The starting design was a 124-residue nanobody that sat with all three CDR loops against a largely helical site on a DUF4351 domain-containing protein from Nocardia asteroides. All structures were predicted, and every change in binding came from computational scoring of those interfaces rather than from measurement. Residues were numbered sequentially along each chain, not by an antibody scheme.

Target sequence: MSEPEALVTTADRLRAEGELRGRAEGEARGEVRGVVKTLLNQLRLKFGVVPEDVVETVRVADPDDLNRWAGQILTADTIEETLR

Starting nanobody: QVQLQESGGGLVQAGGSLRLSCAASGRTSRIRTMGWFRQAPGKEREFVATVLFIYNRTVYADFVKGRFTLSRDNAKNMVYLQMNSLKPEDTAVYYCGAAKRVLSDGDVAEIDYWGQGTQVTVSS

Predicted complex (target, then binder):
Amino acid sequence: MSEPEALVTTADRLRAEGELRGRAEGEARGEVRGVVKTLLNQLRLKFGVVPEDVVETVRVADPDDLNRWAGQILTADTIEETLR
Amino acid sequence: QVQLQESGGGLVQAGGSLRLSCAASGRTSRIRTMGWFRQAPGKEREFVATVLFIYNRTVYADFVKGRFTLSRDNAKNMVYLQMNSLKPEDTAVYYCGAAKRVLSDGDVAEIDYWGQGTQVTVSS
């Protein structure tokens, strides 16, 4: 005696994949925004006034740049060195 | 993905002036530093002047001593090097360089894109 096989239609699979993809993308965007906020806060704490063009540069940067800058701020003496 | 095209080189007498131009094309949105470097025969390529796209801050090598002025036209993705009071030791191939990083020290090793170079020859 075999159990009935669960019916999984193509539509069900596409819906489940869409939900997982949407959740993963939302989490990634949230992580990027979190790094941006943290880095801008650290820049303000360490260097004082952060020029608006630097704020915008951080806000639009891709994750690889943001992650590198987040490490570099620990030893940088200037905003320019942080953004290397 | 980024092309740099220099122009403006040539032969000039000592004390004279030249203006170099560099046009950037392609995927330029990631460029954060542009500028000029030079290489004389038998020597390594050396930093001359760069502009950081943040603040539009210009940085010059010490040997420039106010003789060269770098400027930028954002609308046209152009940088220019006005070279005045030229000396025979300024003879070199001048290269436009661009970097995706902010480079306040003109580090040649960090330049991502180079132009083909334009010859500047200063006769005595």
């Amino acid at each position: 005696m075999s159990e009935p096989e669960a019916l999984v239609t193509t539509a069900d699979r596409l819906r489940a994949e869409g939900e997982l993809r949407g959740r993963a993308e939302g989490e990634a965007r949230g992580e990027v925004r979190g790094v941006v906020k943290t880095l801008l806060n650290q820049l303000r704490l360490k260097f004082g006034v952060v020029p608006e063009d630097v704020v915008e540069t951080v806000r639009v940067a891709d994750p690889d740049d943001l992650n590198r800058w987040a490490g570099q701020i620990l030893t940088a003496d200037t905003i320019e060195e942080t953004l290397r | 993905q980024v092309q740099l095209q220099e122009s403006g080189g040539g032969l000039v007498q000592a004390g004279g002036s030249l203006r170099l131009s560099c046009a950037a094309s392609g995927r330029t949105s990631r460029i954060r530093t542009m500028g000029w470097f030079r290489q004389a025969p038998g020597k390594e390529r050396e930093f001359v002047a760069t502009v950081l796209f943040i603040y539009n801050r210009t940085v010059y090598a010490d040997f420039v001593k106010g003789r060269f002025t770098l400027s930028r036209d954002n609308a046209k993705n152009m940088v220019y090097l006005q070279m005045n009071s030229l000396k025979p030791e300024d003879t070199a191939v001048y290269y436009c360089g661009a970097a995706k990083r902010v480079l306040s020290d003109g580090d040649v090793a960090e330049i991502d894109y180079w132009g083909q170079g334009t010859q500047v020859t200063v006769s005595s």

In CDR1, R30 formed salt bridges with target D62 and D65. In CDR2, Y55 lay on a partly hydrophobic patch and R57 paired with target E80. In CDR3, R101 packed against target R68 and R84, while L103, D105 and D107 gathered around R84. This design served as the first lead.

The first variant combined I54T and Y55L in CDR2. I54 had grazed the target, while Y55 had packed against target P51, V54 and E80 and made a backbone hydrogen bond with D53. Relative to the current lead, the pair was predicted to weaken the interaction. No reliable pose emerged. Both mutations removed nonpolar surface, a plausible cost on this patch.

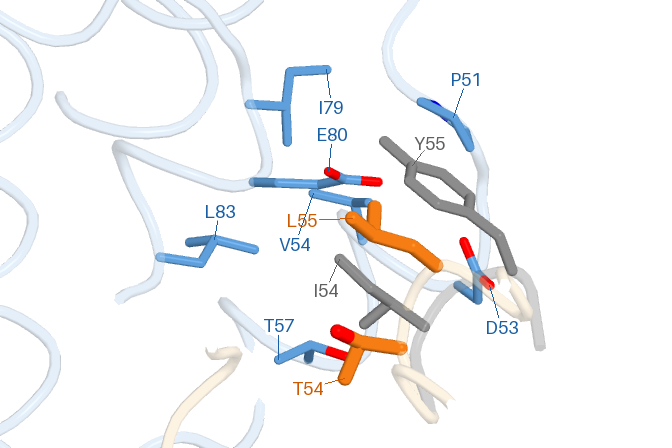
Y55L and I54T overlaid on the earlier pose near target P51, V54 and E80, with old side chains gray, new ones orange and target residues blue. These views use one predicted model apiece and draw its polar contacts as dashes; the text counts only contacts that most of the models share.

R32Y and Y55F were tested together. R32 had paired with target D65 and packed on W69, close to the like charge of R68; Y55 had covered target P51, V54 and E80. Their predicted effect was to strengthen binding greatly, and both were kept. Y32 hydrogen-bonded to D65 and packed against D65 and W69, while F55 settled on target V54, I79 and E80. Binder L103 and D107 lost their contacts with R84. Tyrosine probably satisfied D65 without repelling R68, and phenylalanine suited its nonpolar neighbors, but the contributions could not be separated.

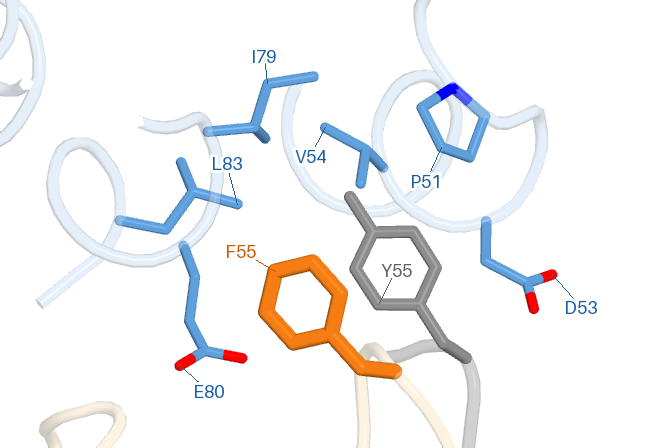
Y55F beside target V54, I79 and E80.

F55W and D105Y replaced the ring on that patch and a CDR3 salt bridge to target R84. When binding was modelled, the result was a large loss against the current lead. The complex could not be placed with confidence. The indole may have been too bulky, or the missing charge may have mattered.

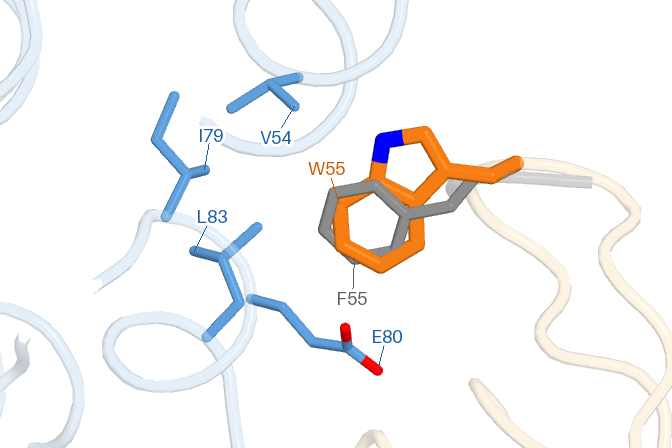
F55W beside target V54, I79, E80 and L83.

S104W altered a CDR3 serine that had only brushed target E80 and R84. The resulting nanobody was predicted to be a much looser binder than the current lead. It had no dependable pose, suggesting that this position lacked room for a large ring.

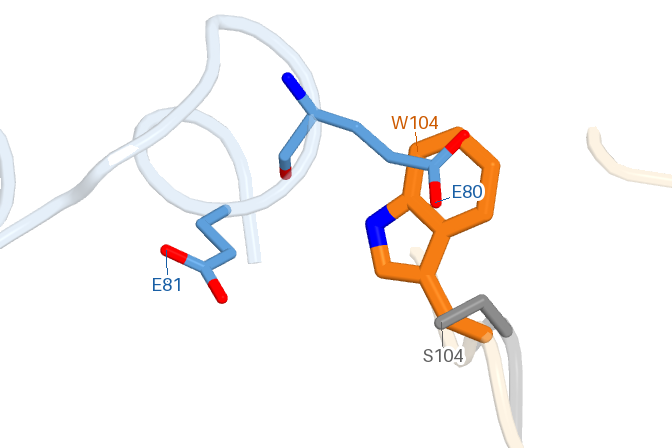
S104W overlaid on the earlier pose near target E80 and E81.

V102T changed a CDR3 valine that had packed against target L83. Predicted binding improved, and the mutation was carried forward. T102 hydrogen-bonded to the backbone of L83, so the likely benefit was an added hydroxyl on a side chain of nearly unchanged shape. Elsewhere, binder I54 gained packing on W69, and E110 replaced D105 as the salt-bridge partner of target R84.

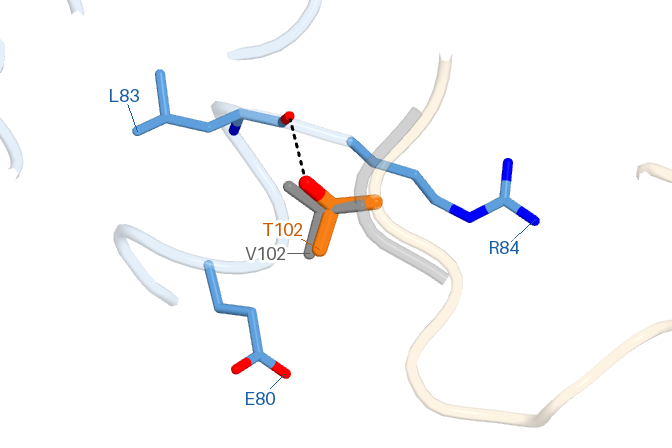
V102T beside target E80, L83 and R84.

L52I and E110R altered a CDR2 leucine that skimmed target E80 and the glutamate now paired with R84. Relative to the current lead, they made the computed interaction much weaker. I52 remained marginal, R110 found no stable partner, and binder I54 and R101 lost packing on W69 and R84, respectively. Reversing the charge beside R84 was the likelier cause, although it was not isolated.

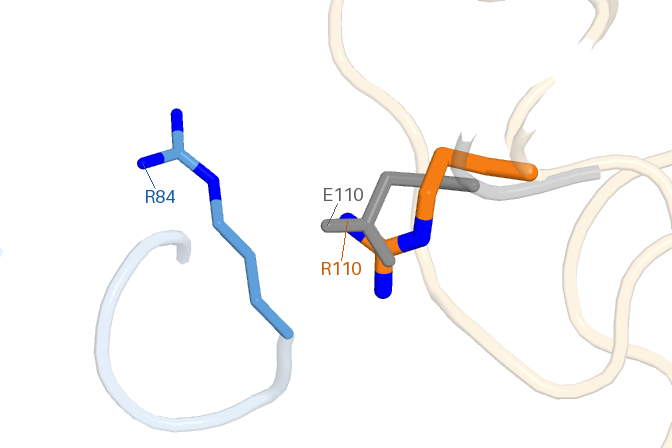
E110R beside target R84.

L52D changed that same leucine at the edge of target E80. Its predicted effect was to weaken binding. D52 held no lasting contact, perhaps because the neighboring glutamate repelled its carboxylate.

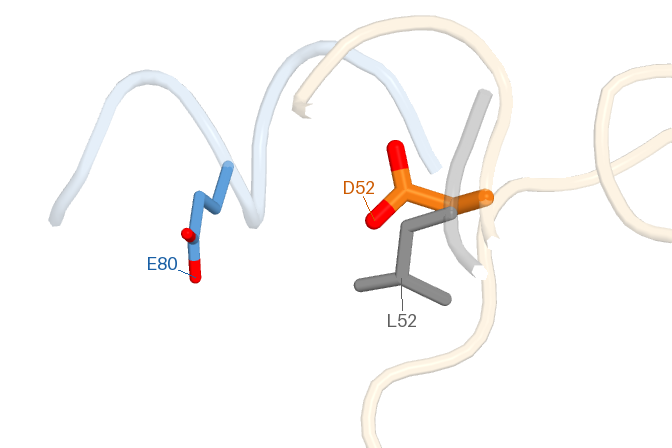
L52D beside target E80.

K100D and T102L replaced a CDR3 lysine lightly touching target R68 and the threonine bonded to the L83 backbone. Modelled binding showed a large loss relative to the current lead, and the pose was uncertain. Leucine could not supply the side-chain hydrogen bond, but the charge reversal may also have contributed.

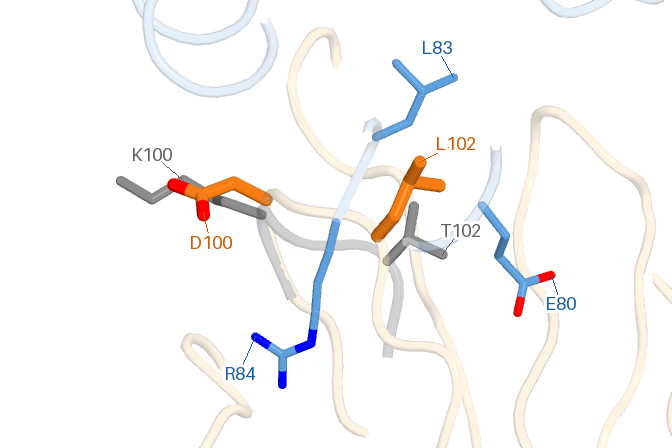
T102L and K100D overlaid on the earlier pose, with target E80, L83 and R84.

R101Y and T102S came next. R101 had packed against target R68 and R84 despite sharing their charge, and T102 had bonded to L83. This variant was expected to bind far more loosely than the current lead. The pose shifted: Y101 still lay against both arginines, but S102 only grazed L83 and R84. Serine retained a hydroxyl yet lost the bond, hinting that threonine's methyl group helped orient it, although Y101 could also have displaced the loop.

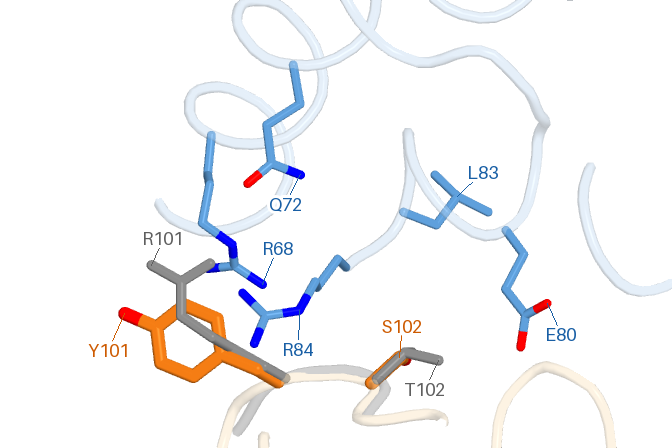
R101Y and T102S beside target R68, L83 and R84.

I54V was combined with I111Y. Binder I54 had packed against target V54, T57, W69 and L83, whereas I111 in CDR3 had made no stable contact. The computed verdict was improved binding, and both mutations entered the lead. The new valine touched only target V54 and T57, and Y111 stayed clear of the target. However, binder L52 regained packing on E80, S104 hydrogen-bonded to E80, and D105 recovered its salt bridge with R84. The loops may have seated better, but the contacts did not reveal which mutation was responsible.

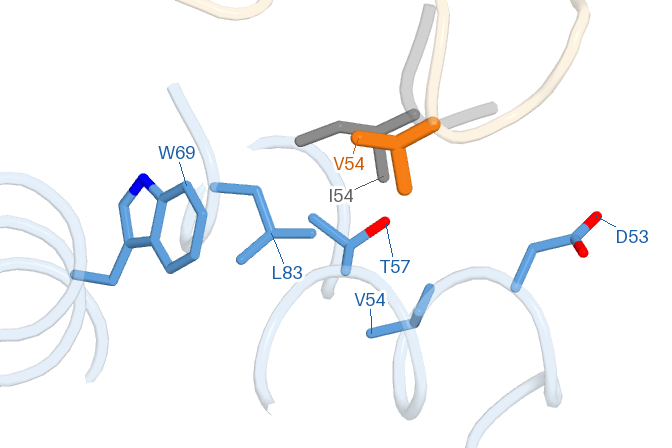
I54V beside target V54, T57, W69 and L83.

F55W was then paired with L103D. F55 had covered target V54, I79, E80 and L83, and L103 had again been packing against R84. Compared with the current lead, the predicted interaction became much weaker. No trustworthy pose was found. Although aspartate complemented R84 in charge, it may have sacrificed useful packing, and tryptophan may have crowded the patch.

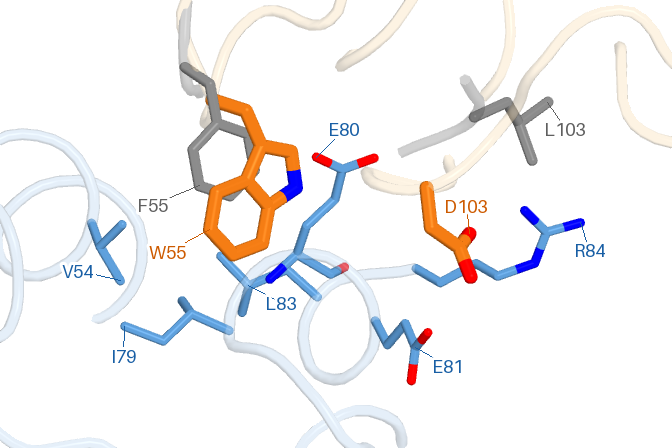
F55W and L103D overlaid on the earlier pose near target V54, I79, L83 and R84.

L52F and L103D replaced the leucines resting on target E80 and R84, respectively. Their modelled effect was to weaken binding sharply, leaving the pose unresolved. L103D had now featured in two large losses, which cast suspicion on it without clearing the bulkier F52.

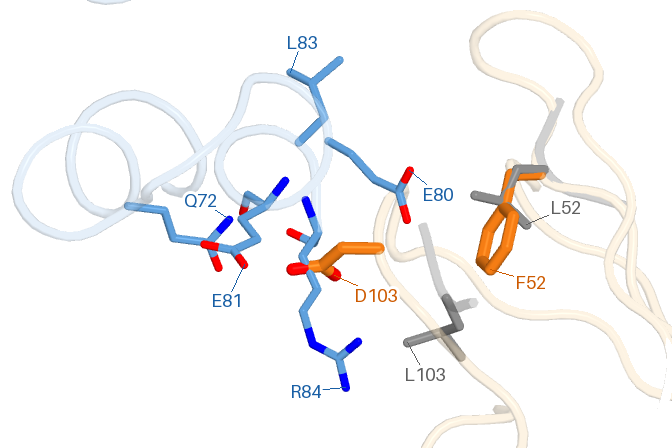
L103D and L52F overlaid on the earlier pose near target E80 and R84.

Y32F and E110K changed the tyrosine contacting target D65 and W69 and a glutamate that by now only brushed R84. The binding prediction was a large loss against the current lead, with no credible pose. Phenylalanine lacked the hydroxyl for D65, and lysine brought positive charge near R84; either could have been responsible.

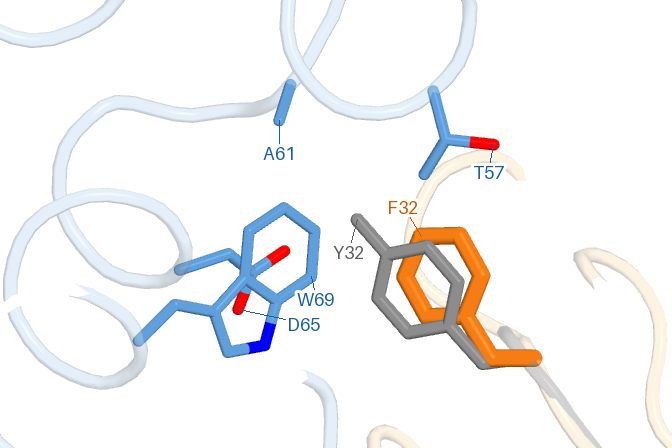
Y32F overlaid on the earlier pose near target D65 and W69.

K100R altered a lysine that had come to make a backbone hydrogen bond with target R68. The variant was predicted to bind about as tightly as the current lead and was not adopted. R100 preserved the bond, as expected for a backbone interaction, although binder R101 lost a hydrogen bond to target Q72.

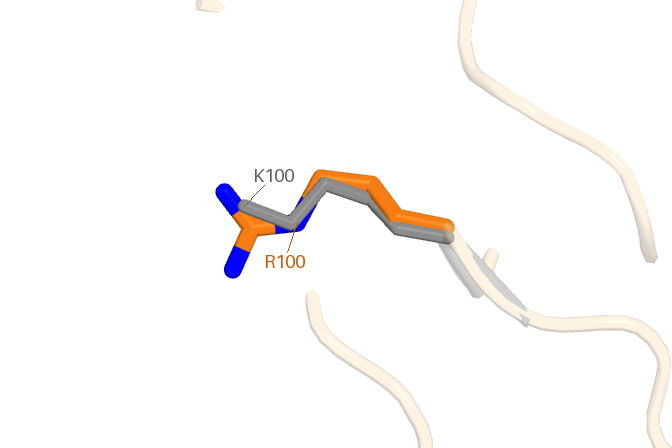
K100R, with no target residue close enough to be drawn.

Y32H and D105W replaced the partners of target D65 and W69 in CDR1 and of R84 in CDR3. Computed binding worsened greatly, and no pose was convincing. The shorter histidine may not have reached D65, and tryptophan could not form the salt bridge.

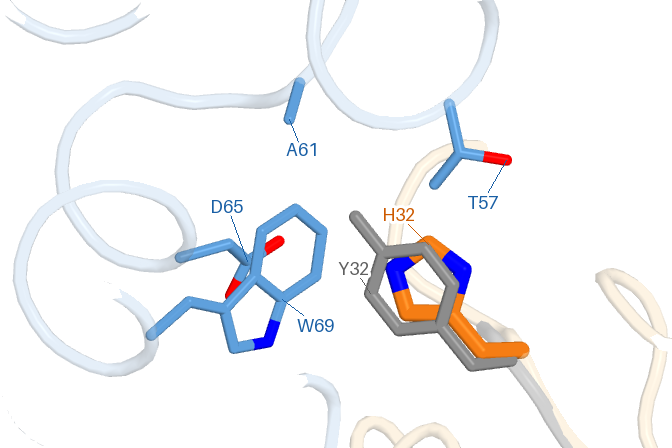
Y32H overlaid on the earlier pose near target D65 and W69.

V54R and D105Y changed the binder valine resting on target V54 and T57 and the aspartate paired with R84. Relative to the current lead, they left the predicted interaction far weaker. The pose could not be established. A long, charged side chain probably fitted the valine's site poorly, though the salt-bridging aspartate was removed too.

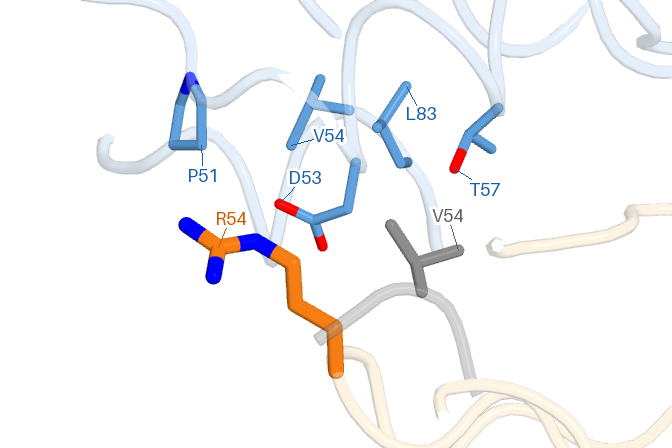
V54R beside target D53, V54 and T57.

Y32I, on its own, replaced the tyrosine bonded to target D65 and packed on W69. Its predicted effect was to weaken binding severely, with no reliable pose. This single change supported a need for the tyrosine's ring, its hydroxyl or both.

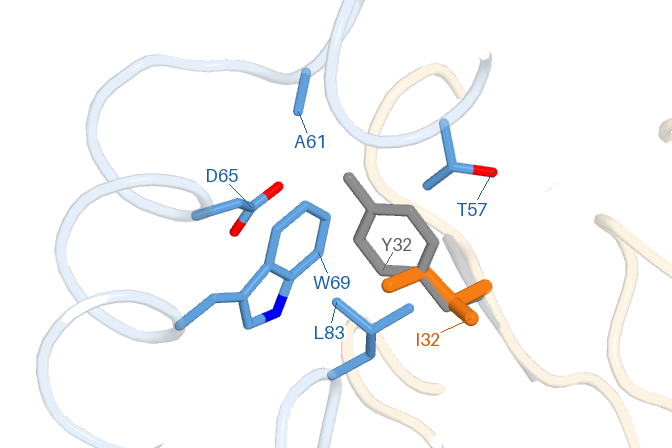
Y32I overlaid on the earlier pose near target D65 and W69.

The best design overall carried R32Y, I54V, Y55F, V102T and I111Y. It was predicted to bind far better than the start, with moderate confidence in its interface.

Final nanobody: QVQLQESGGGLVQAGGSLRLSCAASGRTSRIYTMGWFRQAPGKEREFVATVLFVFNRTVYADFVKGRFTLSRDNAKNMVYLQMNSLKPEDTAVYYCGAAKRTLSDGDVAEYDYWGQGTQVTVSS

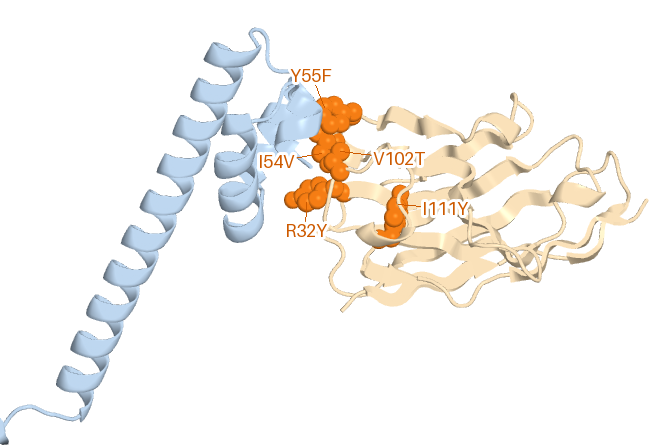
The final complex, with the target pale blue, the binder pale orange and side chains differing from the start as orange spheres.

For this target, the predictions favored tyrosine at binder position 32 to engage D65 and W69, phenylalanine at 55 on the patch of target V54, I79 and L83, and a compact nonpolar residue at 54. In CDR3, they favored threonine at 102 for the L83 backbone, a small polar residue at 104 for E80, and leucine at 103 with aspartate at 105 around R84. Binder R30 and R57, never varied, supplied salt bridges to the target's acidic residues, and position 100 accepted lysine or arginine. The clearest changes to avoid, each tested alone, were aspartate at 52, tryptophan at 104 and isoleucine at 32. Paired mutations argued more tentatively against tryptophan at 55, aspartate at 103, aromatic residues at 105 and positive charge at 110.